# Editing a nanobody against a putative Paracholeplasma transferase and phosphatase

The target was a putative bipartite prolipoprotein diacylglyceryl transferase and phosphatase domain protein from Paracholeplasma, and the sequence used may be one domain of it. The site lay mostly on helices and loops, where hydrophobic side chains sat among lysines and acidic residues.

Target sequence: MIDTVLFDLDGTLVDTNELIIDTVDHVFKTHLKQHQLEREDYIKFIGPTLRESFLNYAKSEAEIDYLIKAYKEKNLELHDHYVKAFEGASLLLSELKKEGYQLAIVSSKMNHMVRRGLAVTNLISFFDVIIGSDDVIKHKPDKEPILKALSFFKEVKKAIYVGDHPNDIMAAKNANIMSCGMNYSLHKEALLKANADFYIDSLIQLKEVLQHV

The binder was a 124-residue nanobody (VHH), numbered sequentially rather than by an antibody scheme.

Starting sequence: EVQLVESGGGLVQPGGSLRLSCAASGFIFSFRVMSWVRQAPGKGLEWIGRIDGAGYTNYNPSLESLVTISRDNSKNTLYLQMNSLRAEDTATYYCARELLRYLGGRYSYYMDVWGQGTTVTVSS

All structures and effects on binding were computed, not measured. In each round a script edited the working design, the best so far, and the variant was compared with it.

## Round 1: p.Phe31Tyr

Tyrosine replaced CDR1 Phe31, which lay against the target's Leu147, Leu150, Val156 and Ile177. The variant ranked lower and was dropped. It could not be placed reliably on the target, perhaps because a hydroxyl is costly to bury among aliphatic side chains.

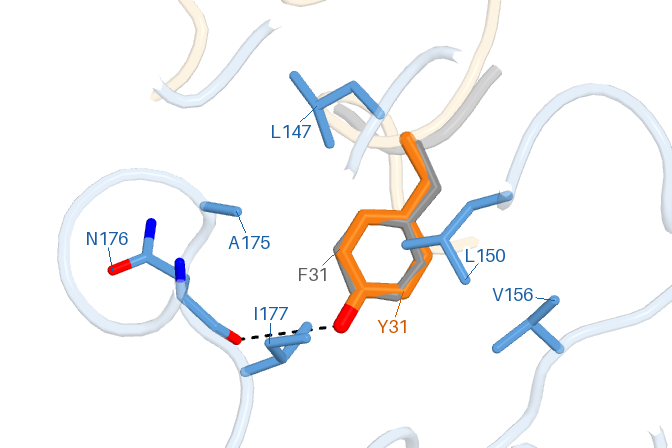
The p.Phe31Tyr edit, with the old side chain gray, the new one orange and target residues, including Leu147, Leu150, Val156 and Ile177, blue. In every panel, a dashed line is a polar contact in that particular model; the description keeps to bonds found in a majority of the models.

## Round 2: p.Tyr56Leu and p.Leu100Arg

CDR2 Tyr56, which touched target Glu144 and hydrogen-bonded to Lys138, became leucine. CDR3 Leu100, which met target Ser151 and Phe152 and shared a backbone hydrogen bond with Ser151, became arginine. Predicted affinity fell, and neither edit was kept. No dependable binding mode emerged, and this round could not apportion the loss.

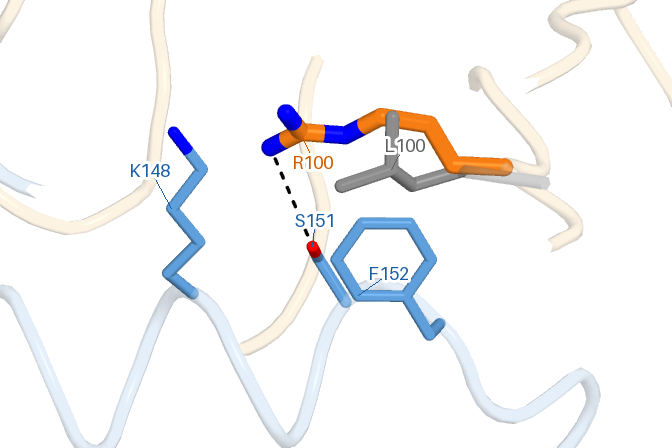
The p.Leu100Arg edit beside target Lys148, Ser151 and Phe152.

## Round 3: p.Ala54Ile

Ala54 in CDR2, which grazed target Lys143 and Leu147, became isoleucine. The edit was predicted to be deleterious, so alanine stayed. The modelled complex was uncertain, but a branched side chain may have been too bulky so near the target's helix.

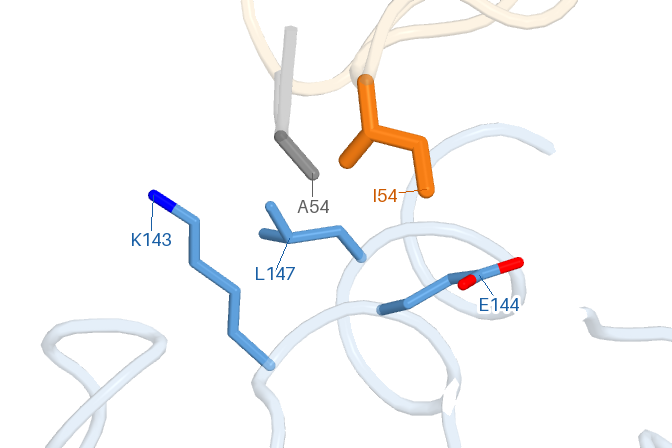
The p.Ala54Ile edit with target Lys143, Glu144 and Leu147.

## Round 4: p.Leu100Arg

Arginine again replaced binder Leu100, the neighbour of target Ser151 and Phe152, this time alone. The variant ranked lower and was discarded. It had no convincing placement, showing that this edit sufficed to unsettle the model. A long, charged side chain probably suited the surface around Phe152 poorly.

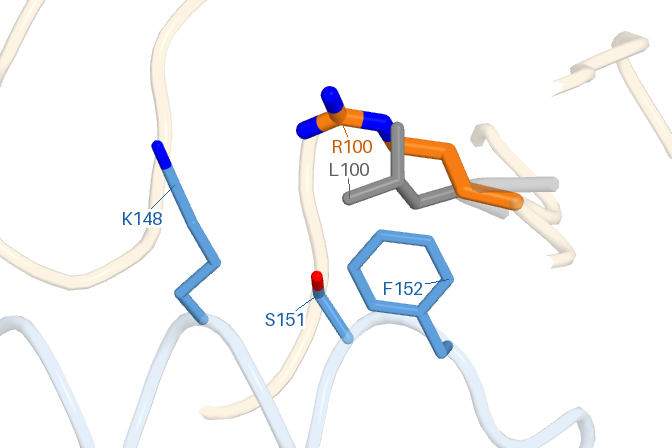
Target Lys148, Ser151 and Phe152 around p.Leu100Arg.

## Round 5: p.Tyr56Lys and p.Leu99Asn

Binder Tyr56, beside target Lys138 and Glu144, became lysine, while CDR3 Leu99, resting on target Phe152, Phe153 and Lys154, became asparagine. The pair was expected to reduce affinity and was not adopted. The binder's position became unclear. Repulsion from Lys138 or lost nonpolar contact at position 99 could have contributed, but neither edit was tested alone.

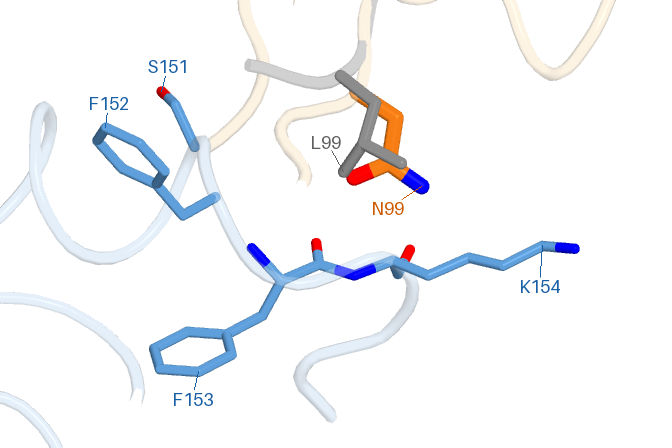
The p.Leu99Asn edit, overlaid on the earlier design's pose, with target Ser151, Phe152, Phe153 and Lys154.

## Round 6: p.Phe31Pro

Proline took the place of binder Phe31 at the target's Leu147, Leu150, Val156 and Ile177. Predicted affinity fell, and phenylalanine remained. No trustworthy complex was obtained. Proline probably could not cover this hydrophobic patch, and it may also have distorted CDR1.

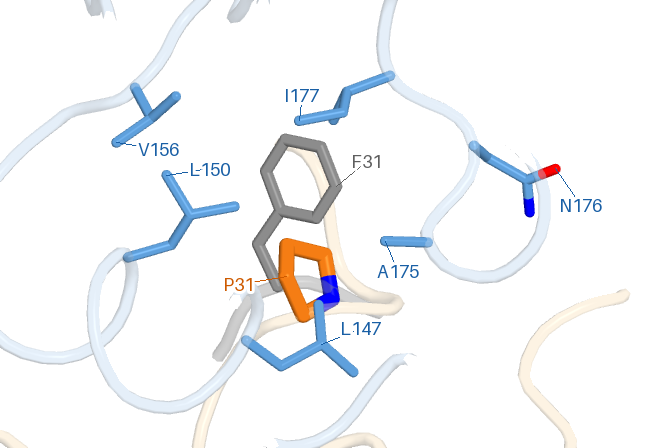
The p.Phe31Pro edit, overlaid on the earlier design's pose, with target Leu147, Leu150, Val156 and Ile177.

## Round 7: p.Ser30Met

CDR1 Ser30, in marginal contact with target Leu147, became methionine. This variant ranked higher and became the working design. Met30 lay along target Lys143, Leu147, Ala175 and Asn176, suggesting that its flexible, nonpolar side chain covered surface beyond serine's reach.

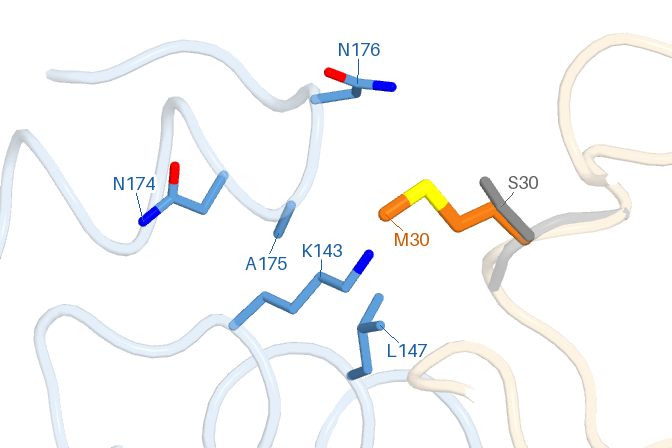
The p.Ser30Met edit among target Lys143, Leu147, Ala175 and Asn176.

## Round 8: p.Val33Ile

Isoleucine replaced CDR1 Val33, which only brushed target Ser151. Predicted affinity rose, and the edit was carried forward. Ile33 sat firmly against Ser151, so the added carbon probably closed a small gap while preserving valine's branched shape.

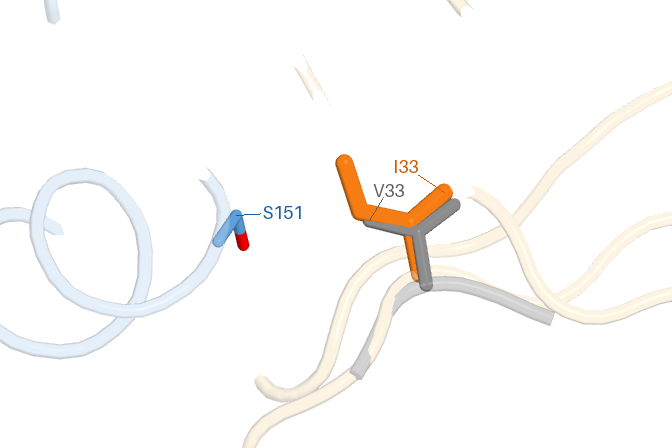
The p.Val33Ile edit next to target Ser151.

## Round 9: p.Leu100Thr

Binder Leu100, now touching target Lys148 as well as Ser151 and Phe152, became threonine. The edit was predicted to be strongly deleterious and was rejected. Thr100 retained the backbone hydrogen bond to Ser151 and the contact with Phe152, but lost the packing against Lys148 and Ser151. A smaller, more polar side chain apparently filled this space less well.

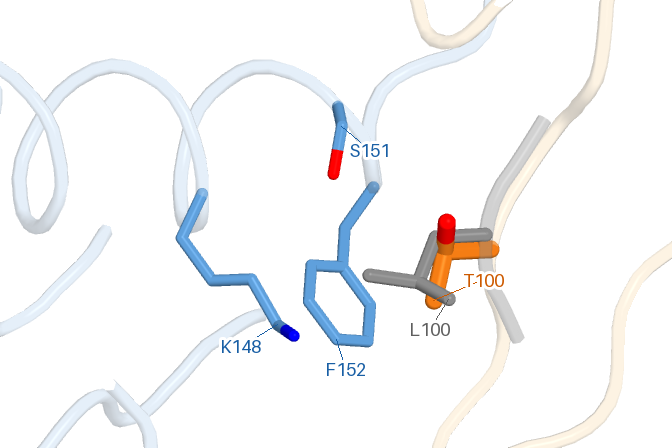
The p.Leu100Thr edit with target Lys148, Ser151 and Phe152.

## Round 10: p.Tyr56Gly

Glycine replaced binder Tyr56, which at this stage made no consistent contact with the target. The change was predicted to be neutral, and the working design kept tyrosine. Gly56 did not engage the target either, so there was probably little to lose by removing the ring in this design.

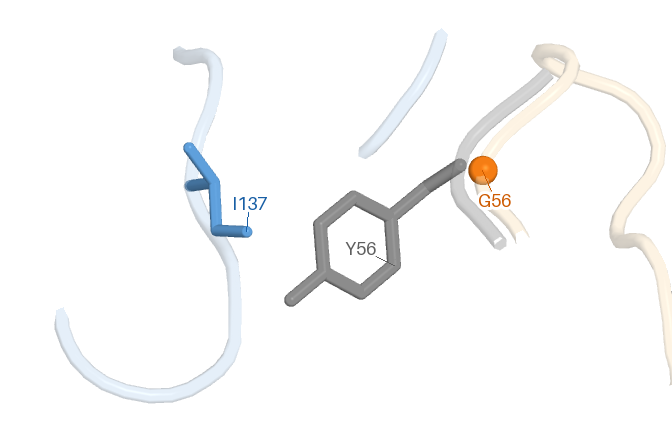
The p.Tyr56Gly edit shown with target Ile137.

## Round 11: p.Phe31Thr

Binder Phe31, still seated on target Leu147, Leu150, Val156 and Ile177, became threonine. Predicted affinity fell sharply, and the edit was dropped. The variant found no well-defined position. Together with the tyrosine and proline results, this suggested that the patch needed a side chain both large and wholly nonpolar.

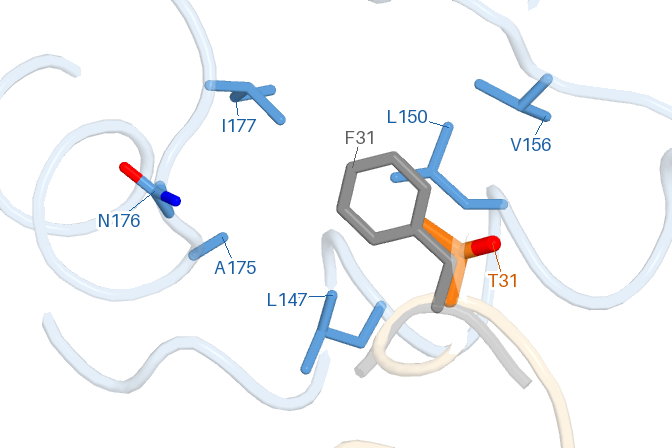
Target Leu147, Leu150, Val156 and Ile177 around p.Phe31Thr.

## Round 12: p.Met30Asn

Asparagine replaced binder Met30, then lying against target Leu147, Ala175 and Asn176. The variant ranked lower, leaving methionine in place. Asn30 only skimmed those same residues. Like serine, it was probably too short and polar to cover them.

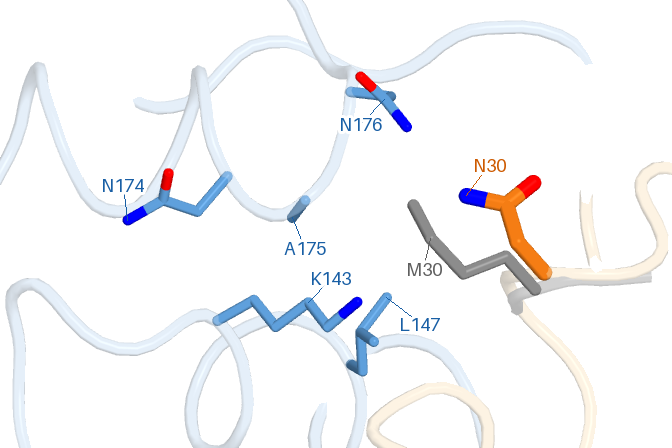
The p.Met30Asn edit near target Leu147, Ala175 and Asn176.

## Round 13: p.Leu100Pro

Proline replaced binder Leu100, which contacted target Lys148, Ser151 and Phe152 and made the backbone hydrogen bond to Ser151. The edit was predicted to be beneficial and joined the working design.

Pro100 stayed against Ser151 and Phe152, but the hydrogen bond disappeared, as did contacts with Lys148 from both this position and binder Tyr107. The contacts therefore did not explain the gain. Proline may have stiffened CDR3 in a suitable shape while remaining nonpolar, unlike arginine or threonine.

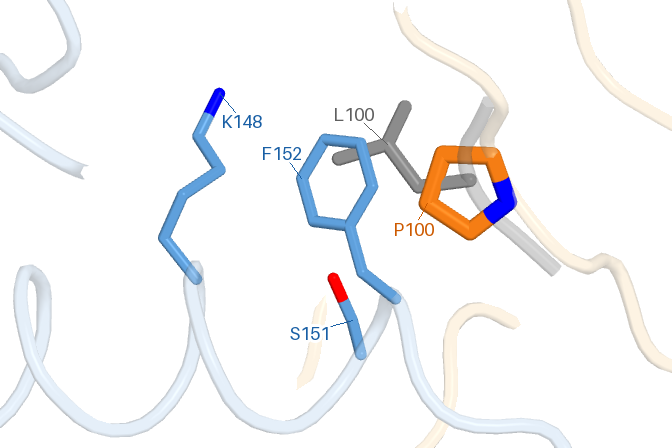
The p.Leu100Pro edit beside target Lys148, Ser151 and Phe152.

## Round 14: p.Tyr102Arg

CDR3 Tyr102, which leaned on target Phe152, became arginine. This was expected to enhance affinity and was retained. Arg102 gave up the Phe152 contact and formed a salt bridge with target Asp135. That pairing apparently outweighed both the lost aromatic contact and any repulsion from the target's nearby Arg115.

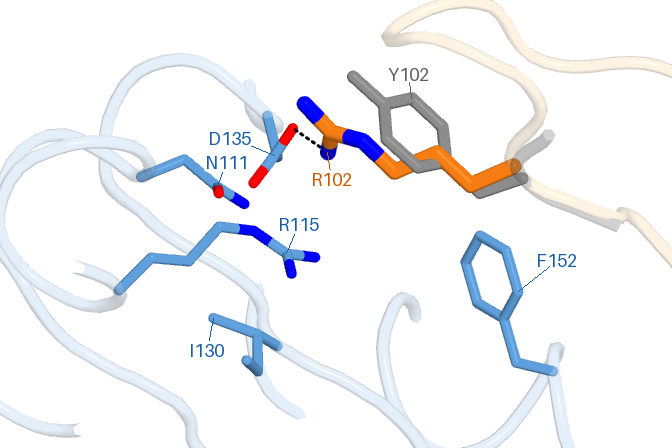
The p.Tyr102Arg edit with target Arg115, Asp135 and Phe152.

## Round 15: p.Arg32Lys and p.Asp52Glu

CDR1 Arg32, hydrogen-bonded to the backbone of target Lys154, became lysine. CDR2 Asp52, close to the similarly acidic target Glu144, became glutamate. Predicted affinity rose, and both edits were kept.

Lys32 bonded to the backbone of target Phe153 as well as Lys154. Glu52 remained near Glu144 but gained a salt bridge with target Lys148, plausibly through its longer reach. Either edit, or both, could have produced the improvement.

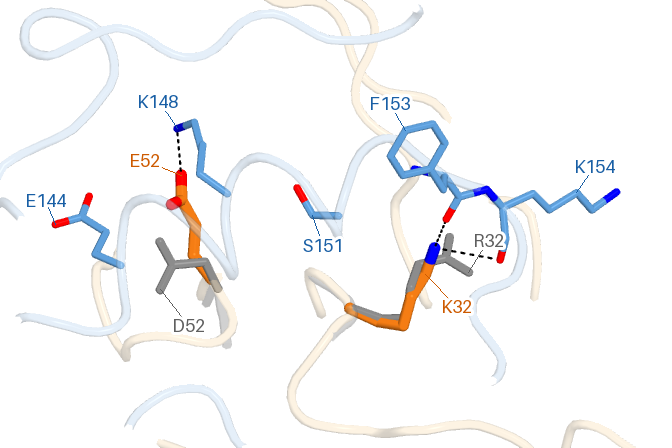
The p.Arg32Lys and p.Asp52Glu edits with target Glu144, Lys148, Phe153 and Lys154.

## Round 16: p.Tyr56Asp and p.Pro100Leu

Binder Tyr56, by now resting on target Ile137, Lys138 and Glu144, became aspartate, and binder Pro100, against target Ser151 and Phe152, reverted to leucine. The combination ranked lower and was set aside.

Asp56 lost the ring's contacts and brought a negative charge near Glu144. Leu100 restored the backbone hydrogen bond to Ser151, and binder Leu99 gained contact with target Phe153. Charge repulsion, lost packing or a looser CDR3 may have outweighed those gains, though the edits' shares remained unknown.

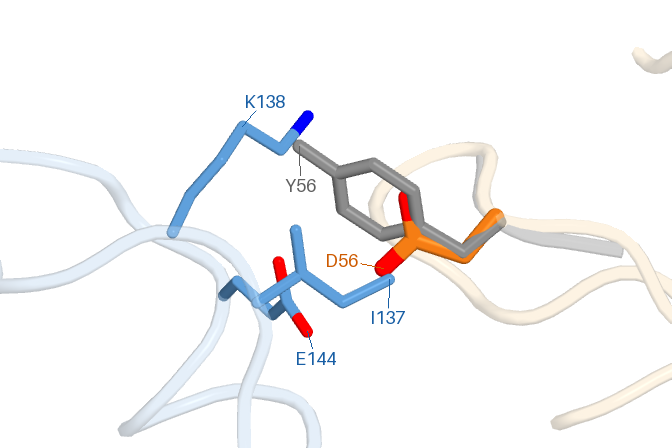
The p.Tyr56Asp edit near target Ile137, Lys138 and Glu144.

## Round 17: p.Leu99Ile

Binder Leu99, then in contact with target Lys154, became isoleucine. Predicted affinity was essentially unchanged, so leucine stayed. Ile99 made only glancing contact with target Ser151 through Lys154, suggesting that close packing here mattered little, at least between similar nonpolar residues.

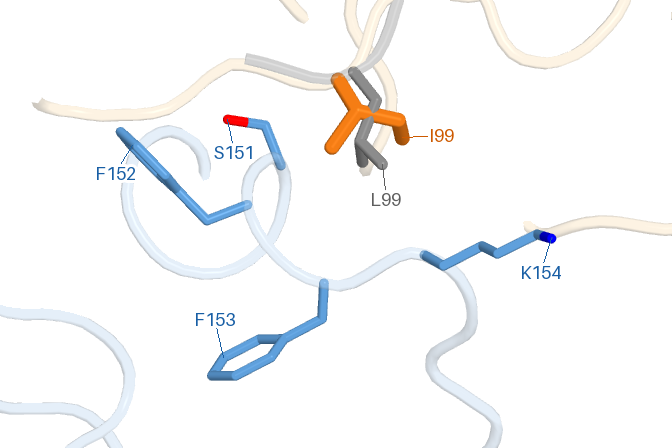
The p.Leu99Ile edit alongside target Ser151, Phe152, Phe153 and Lys154.

## Round 18: p.Glu52Val and p.Tyr56Ile

Valine replaced binder Glu52, which paired with target Lys148 near Glu144, and isoleucine replaced binder Tyr56, which lay on target Ile137, Lys138 and Glu144. The variant ranked far lower and was rejected.

Val52 had no lasting contact with the target, while Ile56 kept Ile137 and Glu144 but lost Lys138. Losing the salt bridge was a plausible cause, but the accompanying edit prevented a firm attribution.

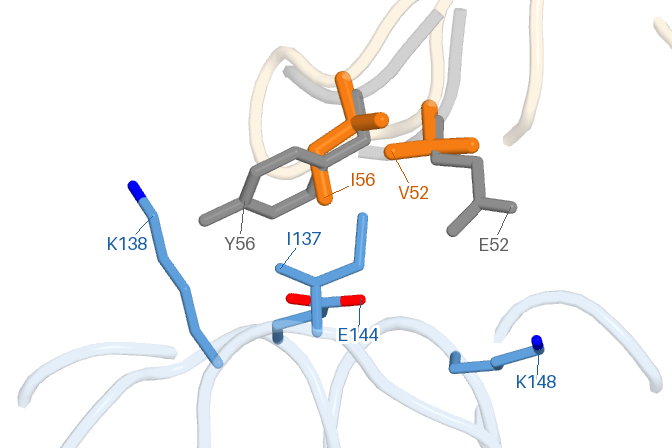
The p.Glu52Val and p.Tyr56Ile edits with target Ile137, Lys138, Glu144 and Lys148.

## The resulting design

The best design overall came from round 15 and carried p.Ser30Met, p.Arg32Lys, p.Val33Ile, p.Asp52Glu, p.Leu100Pro and p.Tyr102Arg. It ranked far higher than the start, and its interface was predicted with confidence.

Final sequence: EVQLVESGGGLVQPGGSLRLSCAASGFIFMFKIMSWVRQAPGKGLEWIGRIEGAGYTNYNPSLESLVTISRDNSKNTLYLQMNSLRAEDTATYYCARELPRRLGGRYSYYMDVWGQGTTVTVSS

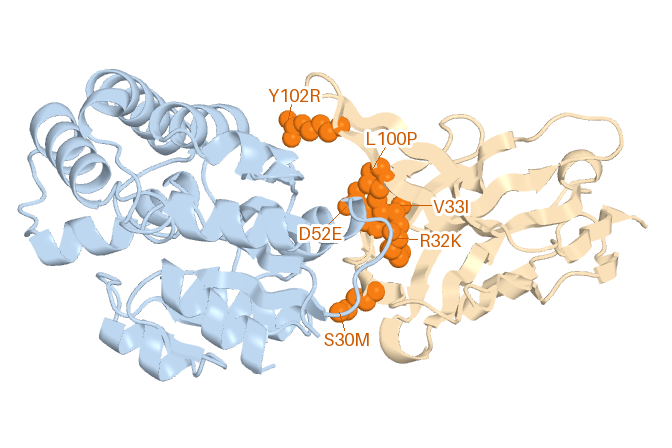
The whole final complex, with the target pale blue, the binder pale orange and side chains that differ from the start as orange spheres.

## What the predictions favored against this target

In CDR1, the predictions favored nonpolar coverage: Phe31 on the target's Leu147, Leu150, Val156 and Ile177, a long side chain such as Met30 reaching target Ala175 and Asn176, and Ile33 against target Ser151. In CDR3, proline was the best residue tried at position 100, facing target Ser151 and Phe152, even at the cost of a hydrogen bond.

Around this core they favored charged side chains able to reach a partner, most clearly binder Arg102 with target Asp135. Binder Glu52, paired with target Lys148, and binder Lys32, bonded to the target's backbone, were supported only jointly. The final model also linked binder Arg97 to target Glu155, binder Tyr107 to target Asp135 and Phe152, and binder Ile28 to target Lys157, though no edit tested these.

The predictions argued against small or hydroxyl-bearing residues at binder position 31, short polar ones at 30, isoleucine's bulk at 54, and arginine or threonine at 100. Position 99 tolerated isoleucine, and 56 tolerated glycine while out of contact. Other replacements at 56 were tried only in pairs, all of which ranked lower, leaving tyrosine the cautious choice.